# Tuning a minibinder against an acylphosphatase

The target is an acylphosphatase from Methanomicrobiales.

Target sequence: MERITAIARGRVQGVGYRHFVETCARATGVHGYVKNLPDGSVEMVAESSPASLSDFIRYAHARDNPGIHVEQIDVSPGPATGEYRGFRVEW

Starting minibinder: SKEQLEGWLRFYERAIERAKKDAENFFANNPDISEEERKEREEYYKEKIAFLKKLRDLTIEALKQQ

The predicted pose of the binder on its target:
């Protein structure tokens, strides 16, 4: 099990992106959270297998999605803690 | 492309149905939560479904312009 912290930038707040990310997490089987940051970006933390994390980030880019525009996702690896029991939208 | 938009449409349709079932299951399985927690959960699911429907509708409109 691995862990990533990812920061998404673009038109990602106020457009339903956090709920979209939660849906992606459920579809790929990752646990963690997503929240808006004060600078207009969105933070995601996810724990799962490397393959599931790769799929999650690919879907989180929302390519060709008419309602969301992700310009960039910066991904940072870290040690998995196993602390997450599901995936939550946070504030 | 049309193919990618059709993929997103299916994604949102499935996500909306799952969100509705998740809400029903949550309240059925958690009858003893406080009234405050119940209201927060109801608003959460309402907001989630509303945003997913907006994204679905934008995708439908984009498909009409293909």
């Amino acid at each position: 099990m691995e862990r990533i912290t990812a920061i998404a930038r673009g038109r990602v707040q106020g457009v339903g992106y956090r709920h979209f990310v939660e849906t992606c997490a459920r579809a790929t089987g990752v646990h963690g959270y997503v929240k808006n940051l004060p600078d207009g970006s969105v933070e995601m933390v996810a724990e799962s297998s490397p393959a599931s994390l790769s799929d999650f980030i690919r879907y989180a880019h929302a390519r060709d999605n008419p309602g969301i525009h992700v310009e960039q996702i910066d991904v940072s690896p870290g040690p998995a803690t196993g602390e997450y029991r599901g995936f939550r939208v946070e504030w | 492309s049309k193919e990618q938009l059709e993929g997103w449409l299916r994604f949102y349709e499935r996500a909306i149905e799952r969100a509705k079932k998740d809400a029903e299951n949550f309240f059925a399985n958690n009858p003893d939560i406080s009234e405050e927690e119940r209201k927060e959960r109801e608003e959460y699911y309402k907001e989630k479904i509303a945003f997913l429907k907006k994204l679905r509708d934008l995708t439908i409109e984009a498909l009409k312009q293909q």

All structures and binding outcomes here are computational predictions, and none has been measured.

1. The first candidate, p.Tyr12His, is predicted to impair binding severely. In the starting design, our baseline, Tyr12 on the binder's first helix rests against target Phe20 and hydrogen-bonds to target Asn65. The mutant has no reliable placement on the target. Histidine is shorter and more polar, so it probably cannot cover the phenyl ring and reach the asparagine at once.

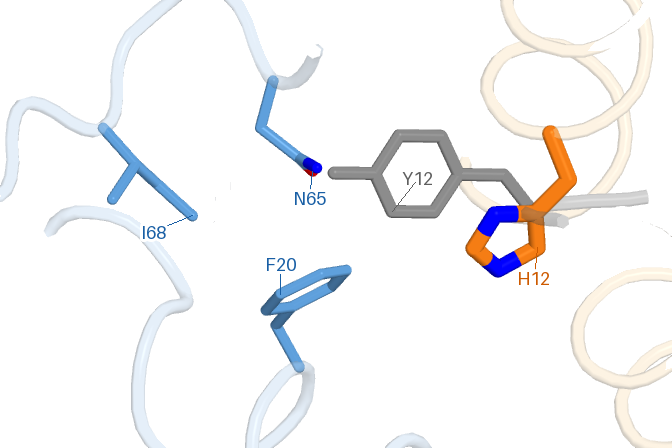
Binder p.Tyr12His near target Phe20, Asn65 and Ile68, with the old side chain gray, the new one orange and target residues blue. These views use one predicted model apiece and draw its polar contacts as dashes; the text counts only contacts that most of the models share.

2. Combining p.Phe11Glu and p.Arg18Met on the first helix gives a much poorer predicted binder, with no dependable pose. Baseline Phe11 lies against target Phe20 and Thr23, where a charged glutamate would plausibly be costly to bury. Binder Arg18 leans on target Arg26 despite their shared charge, and methionine would remove that repulsion. Their separate effects are unknown.

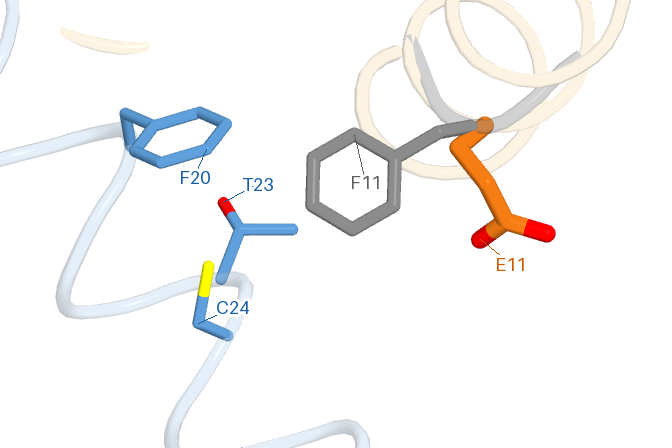
Binder p.Phe11Glu, overlaid on the baseline pose, beside target Phe20, Thr23 and Cys24.

3. The pair p.Trp8Leu and p.Leu55Met is expected to make a far weaker binder. Binder Trp8 touches target Phe20, Ala62 and Asn65 and hydrogen-bonds to the backbone of Arg63, while Leu55, on the second helix, meets target Gly67 and Ile68. The candidate's position is uncertain. Leucine lacks tryptophan's broad ring and hydrogen-bond donor, a likely cost, though the methionine may contribute too.

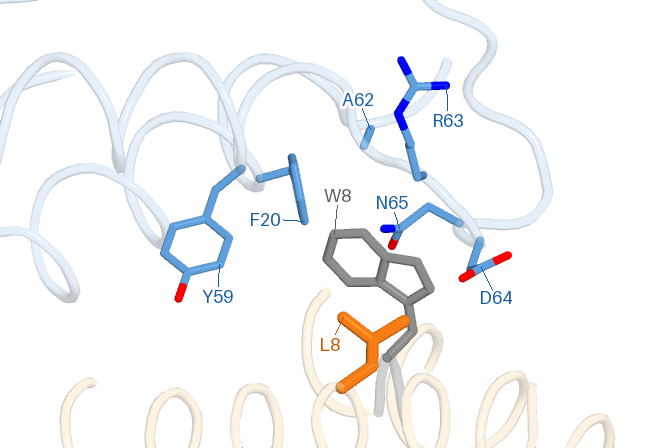
Binder p.Trp8Leu among target Phe20, Tyr59, Ala62, Arg63, Asp64 and Asn65.

4. Together, p.Arg18Glu and p.Lys48His are computed to be highly unfavorable, and no convincing complex emerges. Glutamate at binder position 18 would offer target Arg26 an opposite charge. However, Lys48 on the second helix lies along target His19 and forms a salt bridge with Glu22, which a shorter, mostly neutral histidine is unlikely to keep. That loss could explain the result, but neither mutation is isolated.

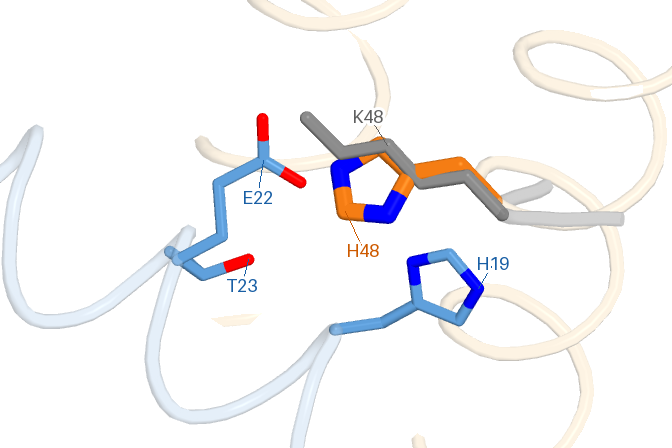
Binder p.Lys48His next to target His19, Glu22 and Thr23.

5. A candidate carrying p.Phe11Ile and p.Arg18Glu is predicted to diminish binding, and its pose is unresolved. Isoleucine keeps binder position 11 hydrophobic but gives up the flat ring that meets target Phe20 and Thr23. Any attraction between the new glutamate and target Arg26 is apparently not enough to offset the pair's costs.

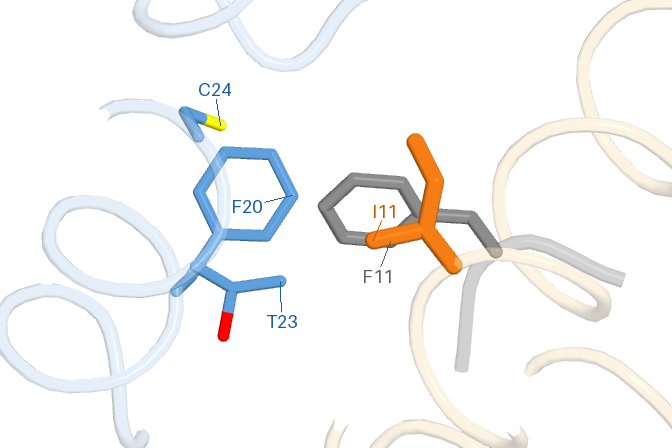
Binder p.Phe11Ile facing target Phe20, Thr23 and Cys24.

6. On its own, p.Ala15Leu yields a far poorer predicted binder. Ala15, on the first helix, sets its small methyl group against target Thr23. The leucine version cannot be placed with confidence, and crowding is a reasonable guess: a bulky side chain here could hold the whole helix away from the target.

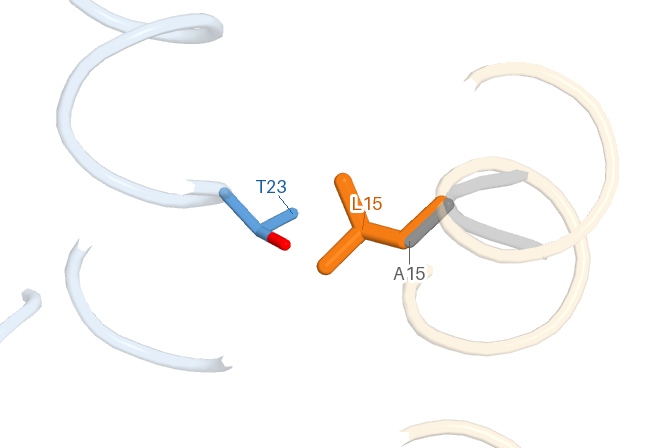
Binder p.Ala15Leu, superimposed on the baseline pose, opposite target Thr23.

7. The mutation p.Phe51Val is predicted to impair binding sharply. From the second helix, binder Phe51 spreads over target Val15, Gly16 and His19. Glycine has no side chain, leaving exposed backbone that a flat ring can cover well. Valine probably falls short of that surface, and the candidate has no trustworthy pose.

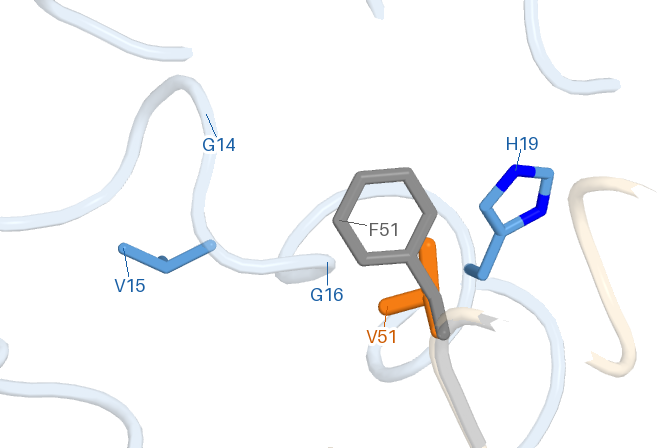
Binder p.Phe51Val, laid over the baseline pose, with target Gly14, Val15, Gly16 and His19.

8. With p.Asp22Glu and p.Glu47Asn, the design is expected to be a much weaker binder and lacks a well-defined position. Binder Asp22 on the first helix forms a salt bridge with target Arg26, whereas Glu47 on the second only grazes target His19. Lengthening the acid may misalign the bridge, and the asparagine removes a negative charge, but the contacts don't clearly explain so large a drop.

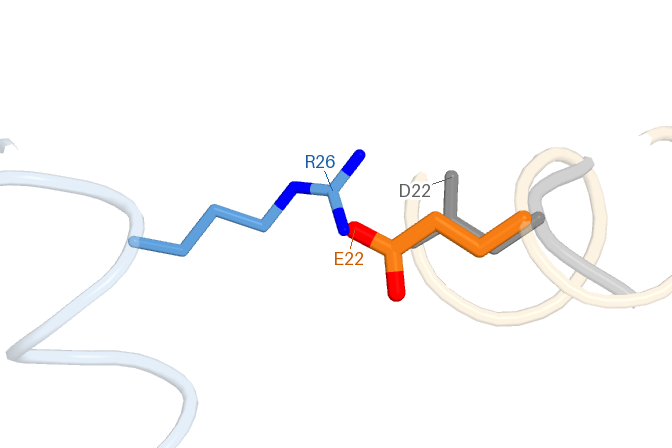
Binder p.Asp22Glu, overlaid on the baseline pose, near target Arg26.

9. Pairing p.Phe11Ile with p.Leu55Met is computed to be strongly unfavorable, again without a reliable complex. Both keep their hydrophobic character while changing shape, one against target Phe20 and Thr23, the other against Gly67 and Ile68. Each has also appeared in another poorer predicted binder, always with a partner, so the blame cannot be divided.

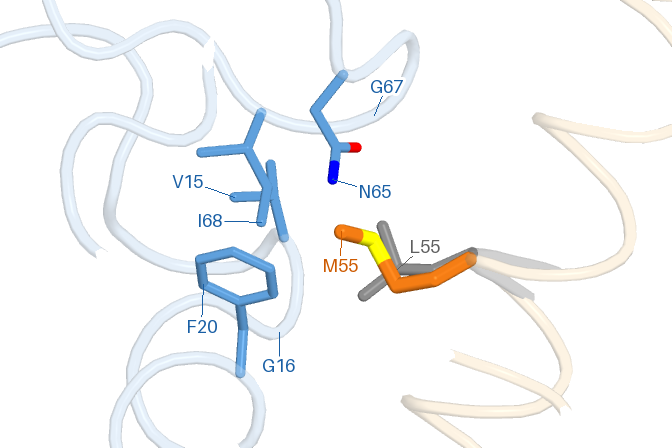
Binder p.Leu55Met, placed on the baseline pose, among target Val15, Gly16, Phe20, Asn65, Gly67 and Ile68.

10. The mutation p.Gln4Asn leaves predicted binding essentially unchanged. Near the start of the first helix, Gln4 touches target Asp64, and the shorter asparagine keeps that contact and adds a hydrogen bond. Elsewhere, binder Glu47 picks up target Trp91 while binder Tyr44 stops resting on target His19. Either amide seems acceptable at this edge, and the baseline keeps its glutamine.

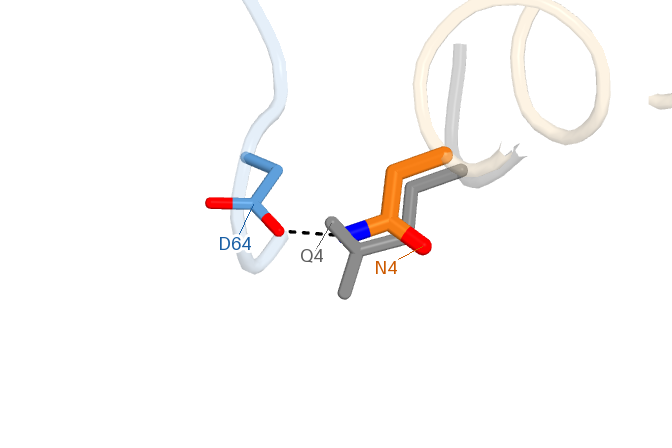
Binder p.Gln4Asn beside target Asp64.

11. The next candidate, p.Leu52Thr, is predicted to diminish binding greatly, and its placement is unclear. Leu52 on the second helix only brushes target Thr23, too little contact to account for the result. Threonine is smaller, more polar and less suited to helices, so it may disturb the binder's own packing.

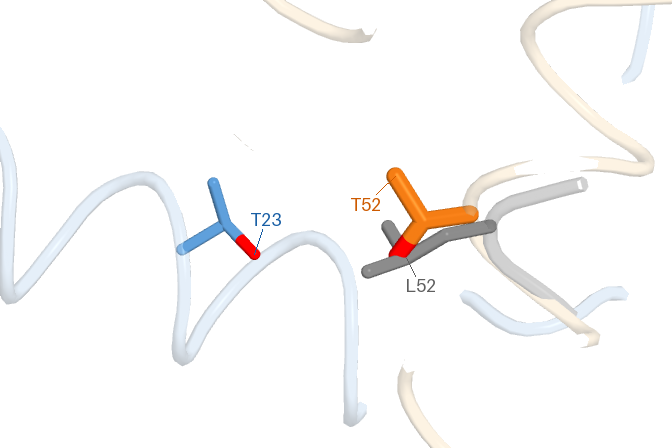
Binder p.Leu52Thr near target Thr23.

12. Introducing p.Leu55Gln and p.Thr59Val on the second helix is predicted to boost binding substantially. Where Leu55 pressed on target Gly67 and Ile68, glutamine only skims Asn65 and Gly67. Thr59 hardly reached target Pro66, but valine sits against it; replacing a hydroxyl with a methyl plausibly suits proline's nonpolar ring. The wider interface shifts too: binder Phe11 gains target Tyr59, Arg18 gains target Ala27, and Phe51 trades target Val15 for Phe20, while binder Ala15 eases off target Thr23. The mutations share the credit, and both enter the new baseline.

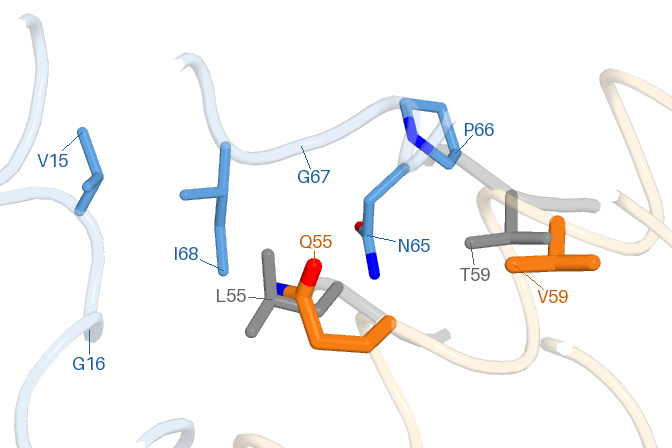
Binder p.Leu55Gln and p.Thr59Val with target Val15, Gly16, Asn65, Pro66, Gly67 and Ile68.

13. Adding p.Asn25Glu and p.Leu58Val produces a better predicted binder. Binder position 25, on the first helix, has no lasting target contact with either side chain. On the second helix, Leu58 only grazed target Pro66 and Gly67, whereas valine settles against Pro66. A snugger fit around the proline is a plausible reason, although an indirect effect of the glutamate is possible. Both are carried forward.

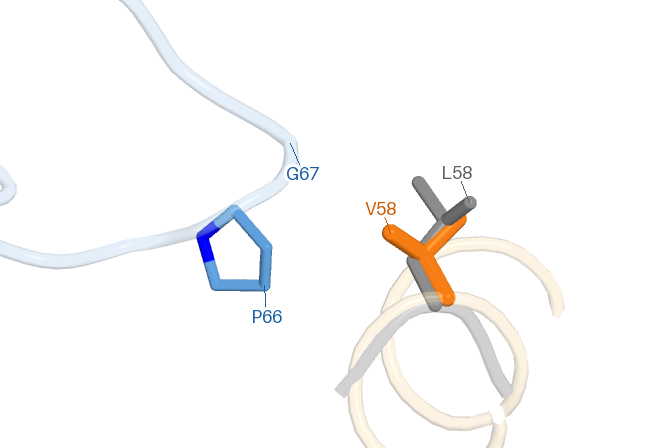
Binder p.Leu58Val alongside target Pro66 and Gly67.

14. The single mutation p.Ala15Gly is predicted to improve binding and joins the baseline. Alanine and glycine both make only faint contact with target Thr23, so the contacts offer no direct explanation. Glycine usually destabilizes a helix, but taken with the leucine result, this suggests that leaving room for the target matters more here.

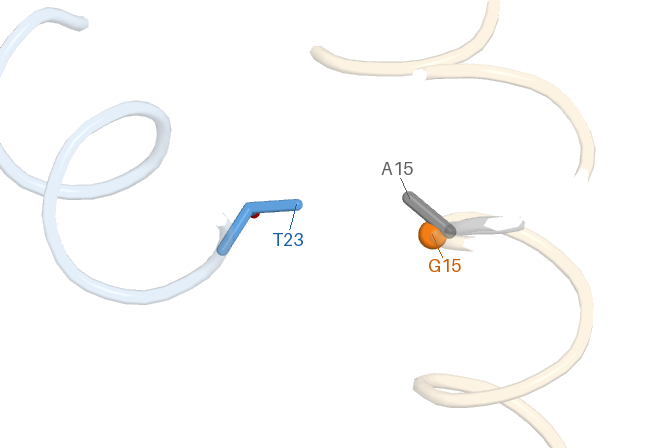
Binder p.Ala15Gly opposite target Thr23.

15. Tried on the current baseline, p.Phe51Val is expected to give a weaker binder. Valine keeps phenylalanine's contacts with target Gly16 and His19 but loses Phe20. Binder Gln55 gains hydrogen bonds to the backbone of target Val15 and Gly16, which apparently do not make up for the missing ring. The penalty is milder than before, but both backgrounds favor phenylalanine, so it stays.

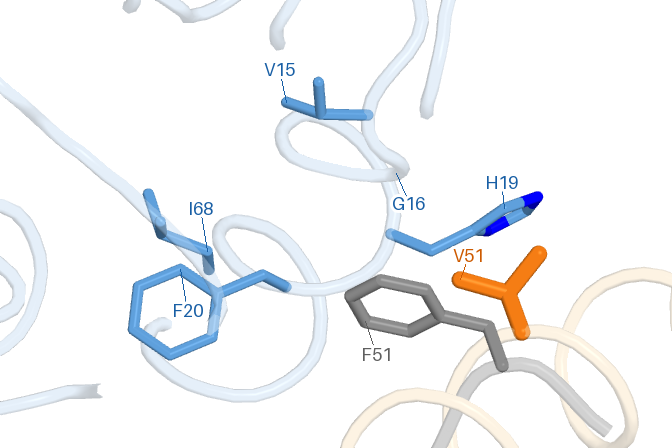
Binder p.Phe51Val with target Val15, Gly16, His19, Phe20 and Ile68.

16. The combination of p.Glu40Lys and p.Gln55Ala is computed to be very unfavorable, with no credible pose. On the second helix, Glu40 has no persistent target contact, and Gln55 lightly touches target Asn65, Gly67 and Ile68. These sparse contacts do not explain the drop. Alanine might leave a gap beside the loop, or the charge reversal might disturb the binder's electrostatics.

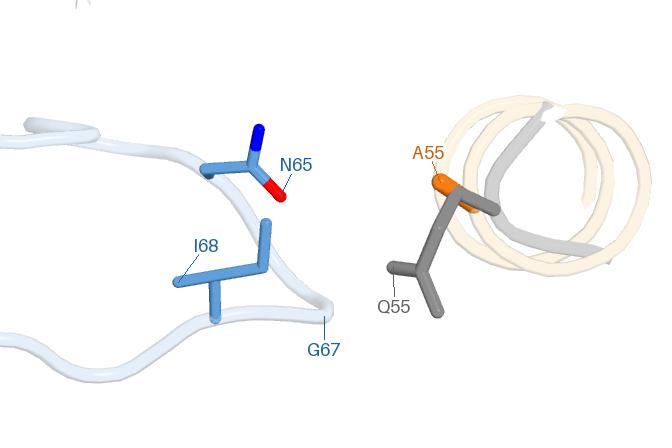
Binder p.Gln55Ala, overlaid on the baseline pose, near target Asn65, Gly67 and Ile68.

The best design overall is candidate 14, which carries p.Ala15Gly, p.Asn25Glu, p.Leu55Gln, p.Leu58Val and p.Thr59Val. It has a confidently modelled interface and is a far better predicted binder than the starting design.

Final sequence: SKEQLEGWLRFYERGIERAKKDAEEFFANNPDISEEERKEREEYYKEKIAFLKKQRDVVIEALKQQ

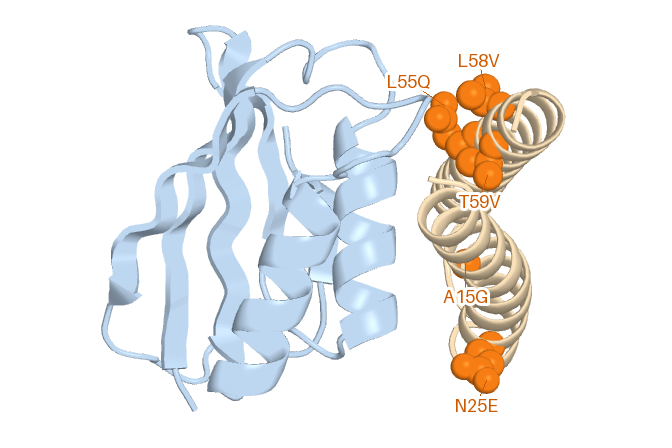
The final complex, with the target pale blue, the binder pale orange and side chains that differ from the start shown as orange spheres.

For this target, the predictions favor aromatic side chains gathered around its Phe20: binder Trp8, Phe11, Tyr12 and Phe51. Trp8 and Tyr12 also supply hydrogen bonds, to the target's Arg63 backbone and to Asn65. Single mutations support keeping Tyr12 and Phe51, while the case for Trp8 and Phe11 rests on paired changes.

Around target Pro66, the favored design places small hydrophobic residues, with binder Val58 and Val59 joining Leu5 and Ala62, and has glutamine nearby at position 55. Facing target Thr23, the predictions prefer minimal bulk at binder position 15 and leucine at 52, which rests against that threonine in the final model. The polar contacts to preserve are binder Asp22 with target Arg26, and binder Lys48 and Tyr44 with target Glu22, though none was tested alone. Binder position 4 accepts glutamine or asparagine.

The predictions argue against shrinking the aromatics, enlarging position 15 or putting threonine at 52. They also give no support for replacing binder Arg18 merely because it neighbors target Arg26: every candidate that did so, always alongside another mutation, is a poorer predicted binder.